# Editing a minibinder against a MazF family transcriptional regulator

Our target was a MazF family transcriptional regulator from unclassified Candidatus Altiarchaeales.

Target sequence: MSTDYMQKDILLVKFPFTDFQGFKKRPVIVISNDEYNSKTLDLVVCAITSNLSYKDYSVLISNDDLDDGYLIKESLIKTSHIATISKRIVIKKIASLNDEKFKEVKENLRLLFKLSGADDKDTSQEGDD

Starting minibinder: EEDEEDEKELIRVLFFIVKRNLKTTIEFAKFAKEQGNDKLLKIYIEQIYDLIKQLKYLIKQMQ

Computed backbone of the complex, before any changes:
């Protein structure tokens, strides 16, 4: 598949400004699985910011956490900021997150929505029935 | 003329994206409210506000 955005890819995307200054370029990380990614014109993503003051529901990343590419600054993946975007607004891939750090992203998403996987892990030996 | 049509198409694509994300973010806010998670609810209300501003901008660009 040559249209090639994969889970864990960090992409630069074009987003509108609210103040008439044109479109802002923003980094995002792909969280949708690769079956979805290959079959649709859409990607499900989380926003990335270099503003480190909003750490709730966020995963801190640096260049040590990348399999590929480069970030100018230490950044937060905002797991509470989920969007579906069209591949048409992607400017380019800028990096890939490594598997170990992406496990943190997945865990934050599980906790955000209280999905059973996160709870089951914490209480697996109890088998709270 | 081609440039103008390309810009109109981009605006329509962005309008669709923002409108869909507004709908899903409202559902995330409902989830946060149901869970009694006031911190998360405030986060989604701020996102809803920003999406509404983006939508208003895009509507003006389509006129």
């Amino acid at each position: 598949m040559s249209t090639d955005y994969m889970q864990k890819d960090i992409l630069l995307v074009k987003f509108p400004f609210t103040d008439f200054q044109g479109f802002k370029k923003r980094p995002v990380i792909v969280i949708s699985n690769d079956e979805y990614n290959s079959k649709t014109l859409d990607l499900v993503v989380c926003a990335i910011t270099s503003n480190l003051s909003y750490k709730d529901y966020s995963v801190l990343i640096s260049n040590d956490d990348l399999d590929d590419g480069y970030l100018i600054k230490e950044s937060l993946i905002k797991t509470s900021h989920i969007a579906t975007i069209s591949k048409r607004i992607v400017i380019k891939k800028i990096a890939s997150l490594n598997d170990e750090k992406f496990k943190e992203v997945k865990e934050n998403l599980r906790l955000l929505f209280k999905l059973s996987g996160a709870d089951d892990k914490d209480t697996s030996q109890e088998g709270d029935d | 003329e081609e440039d103008e049509e390309d810009e109109k198409e981009l605006i329509r694509v962005l309008f669709f994206i923002v409108k869909r994300n507004l709908k899903t973010t409202i559902e995330f806010a409902k989830f946060a409210k149901e869970q009694g998670n006031d911190k998360l609810l405030k986060i989604y209300i701020e996102q809803i506000y920003d999406l509404i501003k983006q939508l208003k901008y895009l509507i003006k660009q389509m006129q």

Every structure here was computed, and every effect on binding was predicted from those structures rather than measured.

## I17Q

We begin in the binder's first helix, where I17 rested against target I85, S86 and I89. In simulations of the complex, the I17Q variant was predicted to bind far more favorably than the starting design.

Glutamine kept the contact with target I85 and added a hydrogen bond to the backbone of S86, so it probably satisfied a polar group that isoleucine could only cover. This design became the parent, the sequence on which further edits were made.

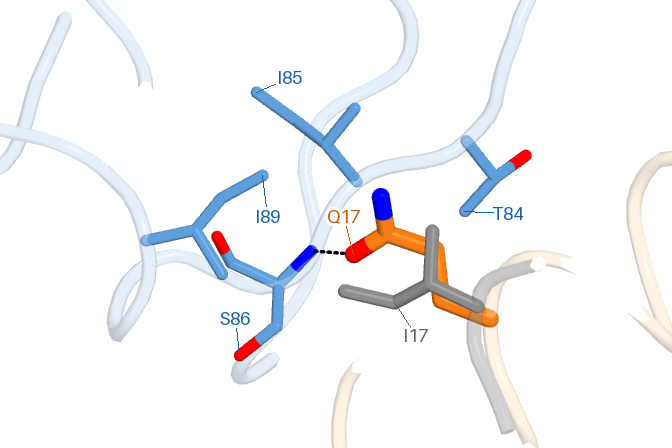
I17Q, with the old side chain in gray, the new one in orange, and target T84, I85, S86 and I89 in blue. The close-ups each come from a single predicted structure, whose polar contacts are dashed; the discussion ignores those that don't recur across predictions.

## N21L

One turn along, binder N21 touched target A83 and hydrogen-bonded to the backbone of T84. Following N21L, the binder was predicted to bind far more weakly.

Leucine reached target F15 and A83, and nearby binder residues gained contacts, but the bond from position 21 disappeared, as did one between binder Q47 and target S80. Extra packing apparently could not replace those bonds. The parent stayed.

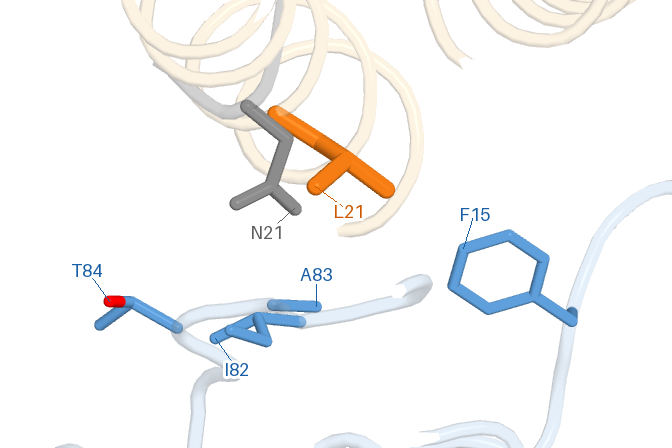
N21L beside target F15, I82, A83 and T84.

## Q54L

Over in the second helix, binder Q54 lay against target P16. For the Q54L variant, predicted affinity fell relative to the parent.

Leucine touched target F15 as well as P16, while binder L58 lost its contact with that proline. The site may suit a polar side chain better, and glutamine was retained.

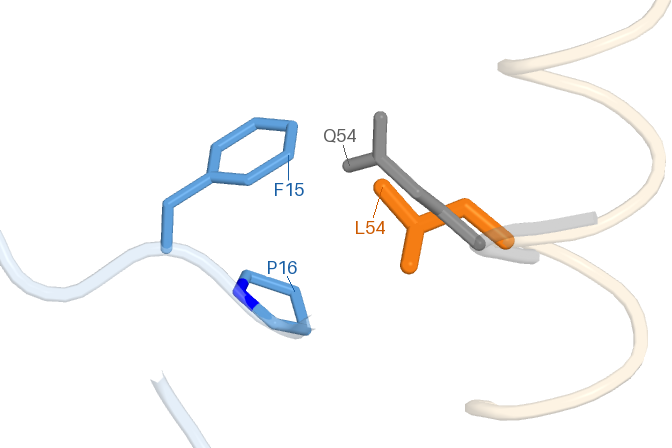
Q54L beside target F15 and P16.

## D38Y

Binder D38, at the start of the second helix, had no lasting contact with the target. With D38Y in place, the binder matched the parent in predicted binding.

Tyrosine found no stable partner either, which probably explains the indifference. The edit was not kept.

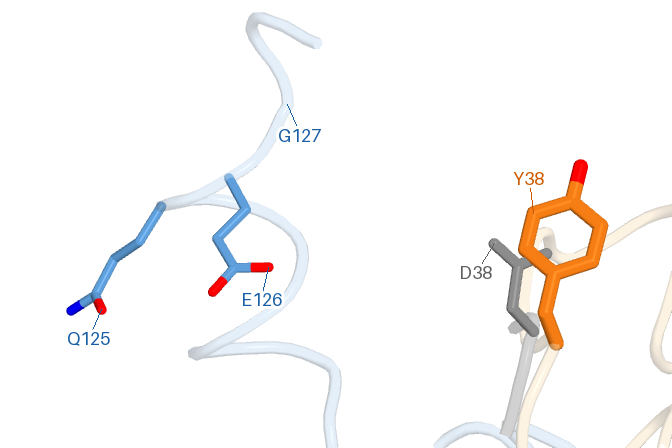
D38Y with target Q125, E126 and G127.

## D38L+Q47N

This design changed the same free position together with binder Q47, which touched target H81 and hydrogen-bonded to the backbone of S80. Per the model, D38L+Q47N probably impaired recognition of the target.

Leucine remained unengaged, and asparagine only grazed target S80 and H81. Being one carbon shorter than glutamine, it likely fell short of the backbone, although Q47N was never tested alone. Both edits were dropped.

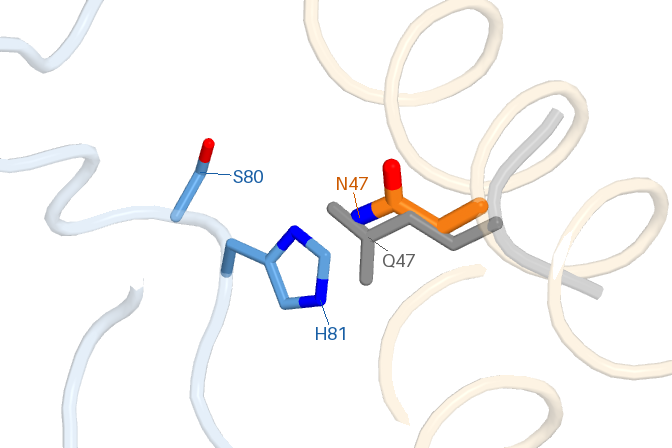
Q47N beside target S80 and H81.

## Q54E+Y57M

In the parent, binder Q54 touched target P16, while binder Y57 lay against target F20 and G22 and hydrogen-bonded to the G22 backbone. In simulations, the Q54E+Y57M variant was predicted to bind about as favorably as the parent.

Glutamate held no lasting contact, and methionine shifted to target F17 and T18. The original contacts therefore seemed replaceable, though the edits could have offset each other. The parent stayed.

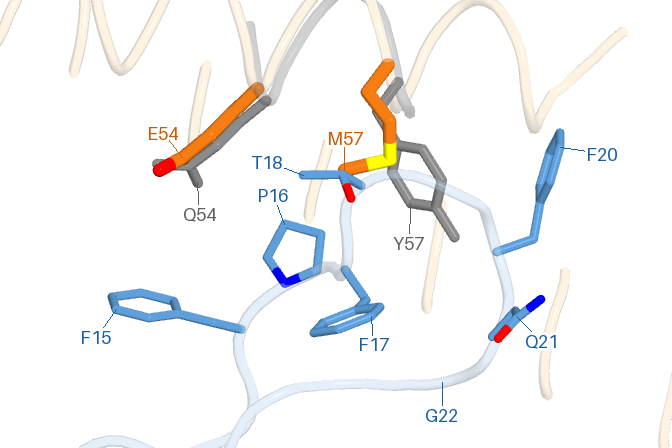
Q54E+Y57M with target F15, P16, F17, T18, F20 and G22.

## V13F+G36E

Binder V13 leaned on target R88, while G36, in the loop between the binder's helices, had no regular target partner. Following V13F+G36E, the binder was expected to bind far more weakly.

Phenylalanine still met target R88, glutamate engaged nothing consistently, and binder I11 lost target F23. The ring may have crowded the interface, or the loop may have needed glycine's flexibility; the contacts did not settle which. Neither edit was kept.

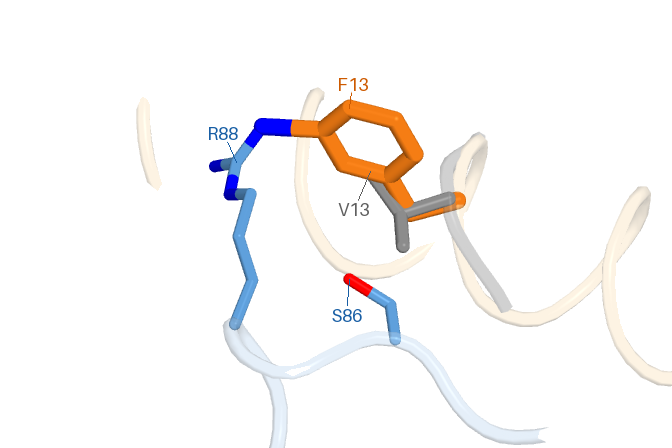
V13F beside target S86 and R88.

## Q17I+Y44F

Binder Q17 touched target I85 and bonded to the S86 backbone, while binder Y44 touched target S80 and hydrogen-bonded to its backbone. For the Q17I+Y44F variant, computed affinity fell far below the parent's.

Both bonds were gone. Isoleucine sat against target S86 and I89, and phenylalanine merely brushed target S80 and L112. Recall how much I17Q had gained: reversing it could explain this loss, leaving the effect of Y44F unclear. The parent stayed.

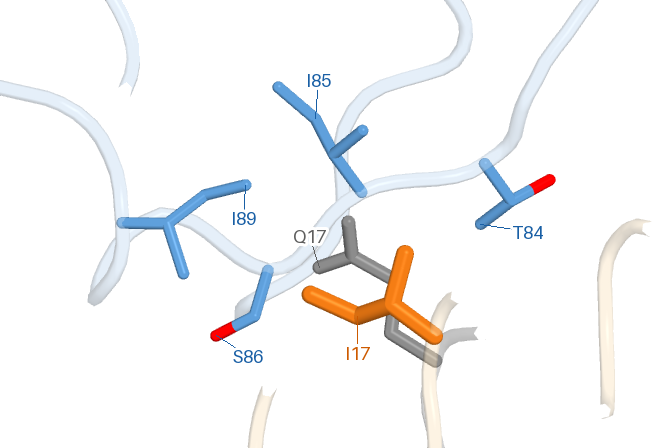
Q17I beside target T84, I85, S86 and I89.

## K42Q+Y57M

Binder K42 had no persistent target contact, whereas binder Y57 engaged target F20 and G22. With K42Q+Y57M in place, the binder was predicted to match the parent.

Glutamine stayed free, methionine touched target T18, and binder I11 lost target F23. Notice that losing this last contact carried no evident cost here, suggesting that it mattered little. Neither edit was carried forward.

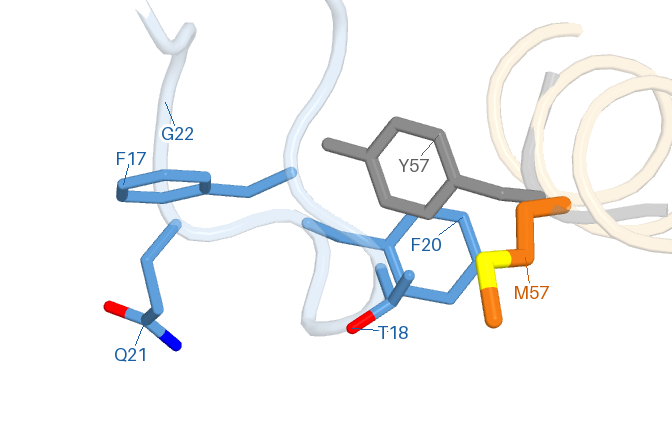
Y57M with target F17, T18, F20, Q21 and G22.

## I11T+F31K

Both of these binder residues met aromatic rings: I11 touched target F23, and F31 touched target F113. Per the model, I11T+F31K probably impaired recognition severely.

Threonine scarcely reached target F23, lysine found no lasting partner, and binder Q35 lost its hydrogen bond to target K114. Since the I11 contact had seemed dispensable, removing the nonpolar cover from target F113 was the likelier cause, though it was not isolated. The pair was discarded.

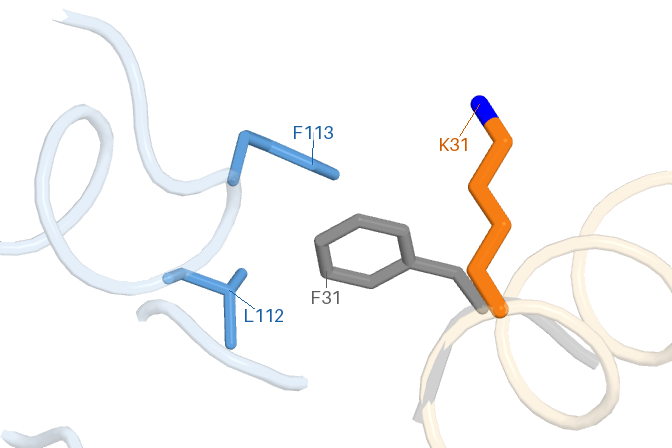
F31K beside target L112 and F113.

## R20Y+F31W

Binder R20 formed a salt bridge with target D42 and touched T84, while binder F31 rested on target F113. In simulations, the R20Y+F31W variant was predicted to bind less favorably than the parent.

Tyrosine kept the contact with target T84 but lost the salt bridge. Tryptophan covered target L112 and F113, and binder Q35 no longer nestled against target K114. The missing charge, the larger ring or both may have been responsible. The parent stayed.

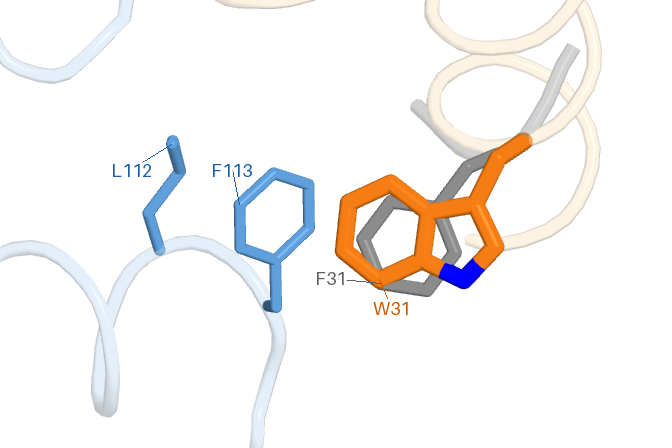
F31W beside target L112 and F113.

## N21M+F28A

Binder N21 touched target A83 and bonded to the T84 backbone, and binder F28 lay against target F113. Following N21M+F28A, the binder was predicted to bind far more weakly.

The model could not place this binder reliably, so we had no new contacts to read. Removing a backbone hydrogen bond and an aromatic contact together plausibly left it poorly anchored. Neither edit was kept.

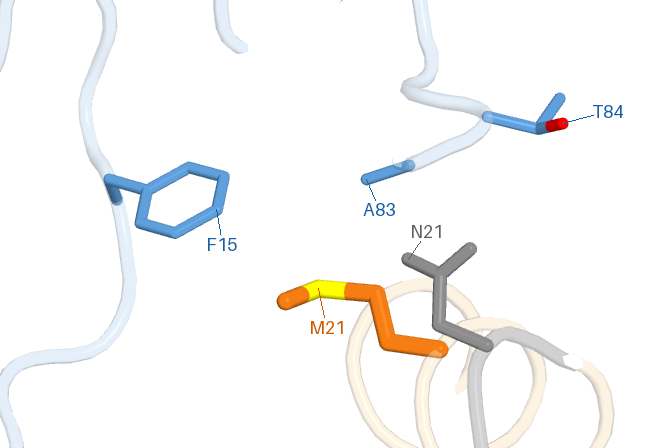
N21M with target F15, A83 and T84.

## D38E

This edit lengthened binder D38, which had no lasting target partner, while preserving its charge. For the D38E variant, predicted affinity stayed about level with the parent's.

Glutamate was equally unengaged, again suggesting that the position contributed little. The parent stayed.

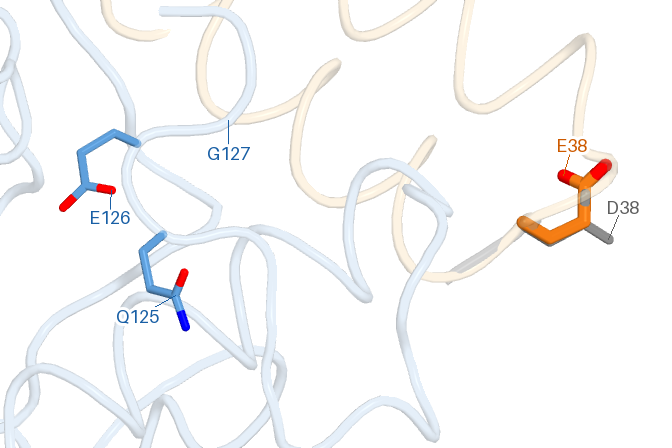
D38E with target Q125, E126 and G127.

## L40I+Y57L

Here we need care, because each chain had a Y57. Binder L40 touched target Y57 and L112, while binder Y57 engaged target F20 and G22. With L40I+Y57L in place, the binder greatly underperformed the parent in predicted binding.

Isoleucine kept both partners, and the new leucine met target F17. However, target Y57 lost its hydrogen bond with binder N37 and its contact with binder I43. Isoleucine's branching near the backbone may have disturbed that cluster, though Y57L could also have contributed. Both edits were dropped.

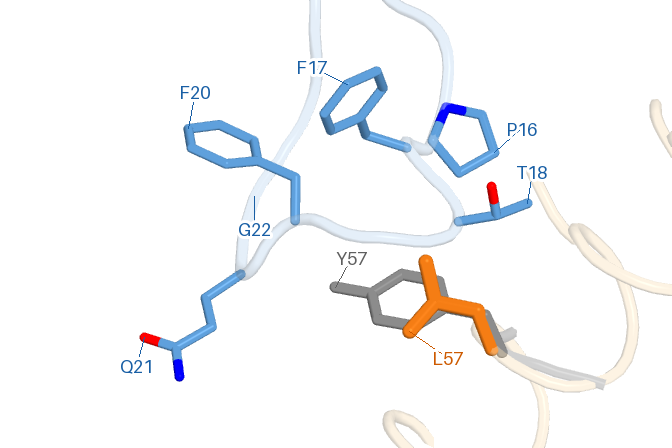
Binder Y57L with target P16, F17, T18, F20, Q21 and G22.

## L14F+Y44F

Binder L14 sat among target P16, F23 and I89, and binder Y44 touched target S80 and bonded to its backbone. Per the model, L14F+Y44F probably enhanced recognition of the target.

Binder F14 now met target K14, P16 and I89. Binder F44 only skimmed target S80, without the hydrogen bond, and binder I11 lost target F23. The larger ring at position 14 may have filled its largely nonpolar site better, but neither edit was tested alone on the parent, so the gain belonged to the pair. This design, which retained I17Q, became the parent.

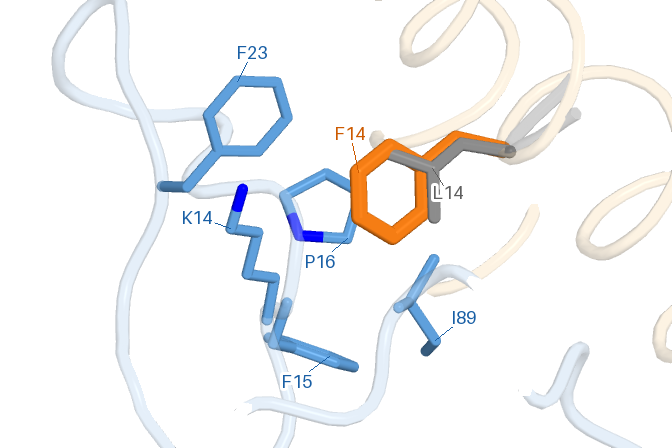
L14F beside target K14, F15, P16, F23 and I89.

## Y57M

In the new parent, binder Y57 made only glancing contact with target F17 and G22. In simulations, the Y57M variant was predicted to bind about as favorably as the parent.

Methionine settled against target T18, apparently trading one minor contact for another. The edit was not kept.

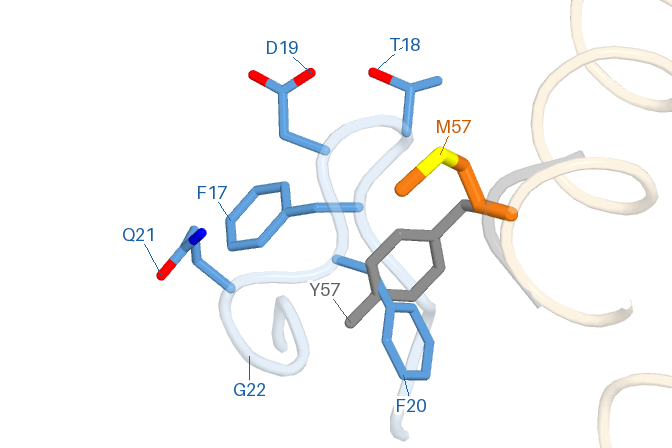
Y57M beside target residues F17 through G22.

## V13I

Binder V13 still rested against target R88. Following V13I, the binder was expected to bind about as strongly as before.

Isoleucine kept the same partner, and its extra carbon seemingly added nothing useful. The parent stayed.

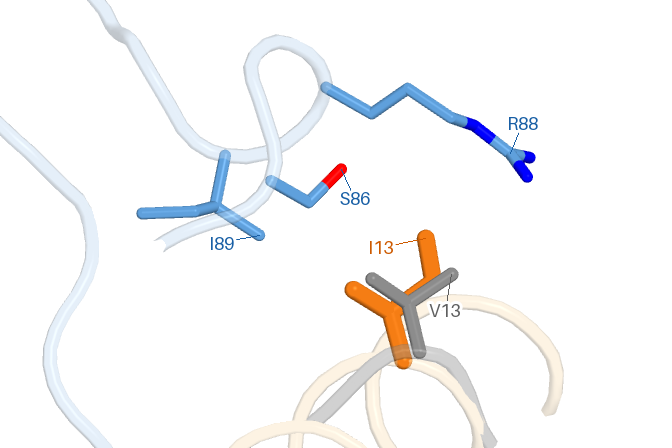
V13I beside target S86, R88 and I89.

## V13I+Y57M

This design combined the edits at binder V13, which touched target R88, and binder Y57, which brushed target F17 and G22. For the V13I+Y57M variant, computed affinity stayed about level with the parent's.

Isoleucine met target R88, and methionine reached target T18 and F20. Two tolerated edits apparently offered nothing more together, and neither was carried forward.

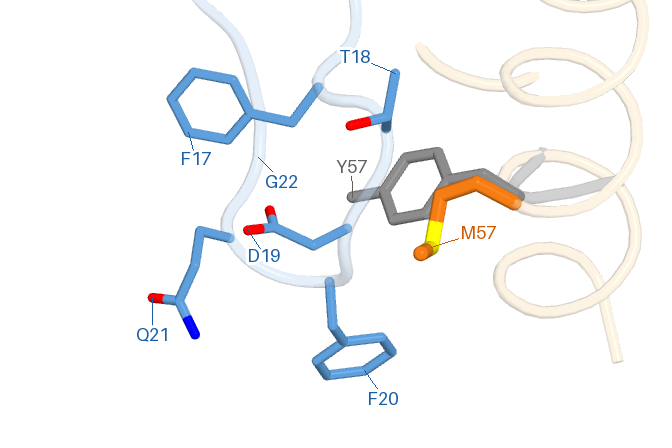
Y57M with target F17, T18, D19, F20, Q21 and G22.

## I17Q+L14F+Y44F

The best design overall carried I17Q+L14F+Y44F. It was predicted to bind far better than the starting minibinder, and its interface was modelled with confidence.

Final sequence: EEDEEDEKELIRVFFFQVKRNLKTTIEFAKFAKEQGNDKLLKIFIEQIYDLIKQLKYLIKQMQ

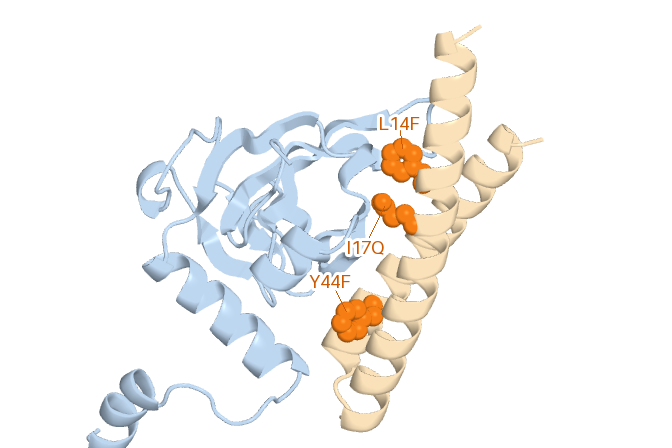
The whole final complex, with the target in pale blue, the binder in pale orange and the side chains that differ from the start as orange spheres.

So what did this target want from a binder? Above all, the predictions favored amide side chains that reached its backbone: binder Q17 to target S86, N21 to target T84 and, less certainly, Q47 to target S80. Around these, they favored nonpolar contacts, with binder F14 against target P16 and I89, binder F28 and F31 against target F113, and binder L40 against target Y57 and L112. The best design also kept salt bridges from binder E9, R20 and K39 to target R88, D42 and D56, respectively, though none was tested in isolation.

The predictions argued against replacing the amides with isoleucine at binder position 17 or leucine at 21 or 54. Paired edits also cautioned against shortening binder Q47, removing the charge of R20, stripping the rings from F28 or F31, changing the branching of L40, or combining a bulky residue at 13 with the loss of G36. There was more freedom at binder position 38, and room for isoleucine at 13, phenylalanine at 44 and methionine at 57. Some hydrogen bonds thus looked expendable, but the predictions strongly favored keeping those from binder Q17 and N21 to the target's strand.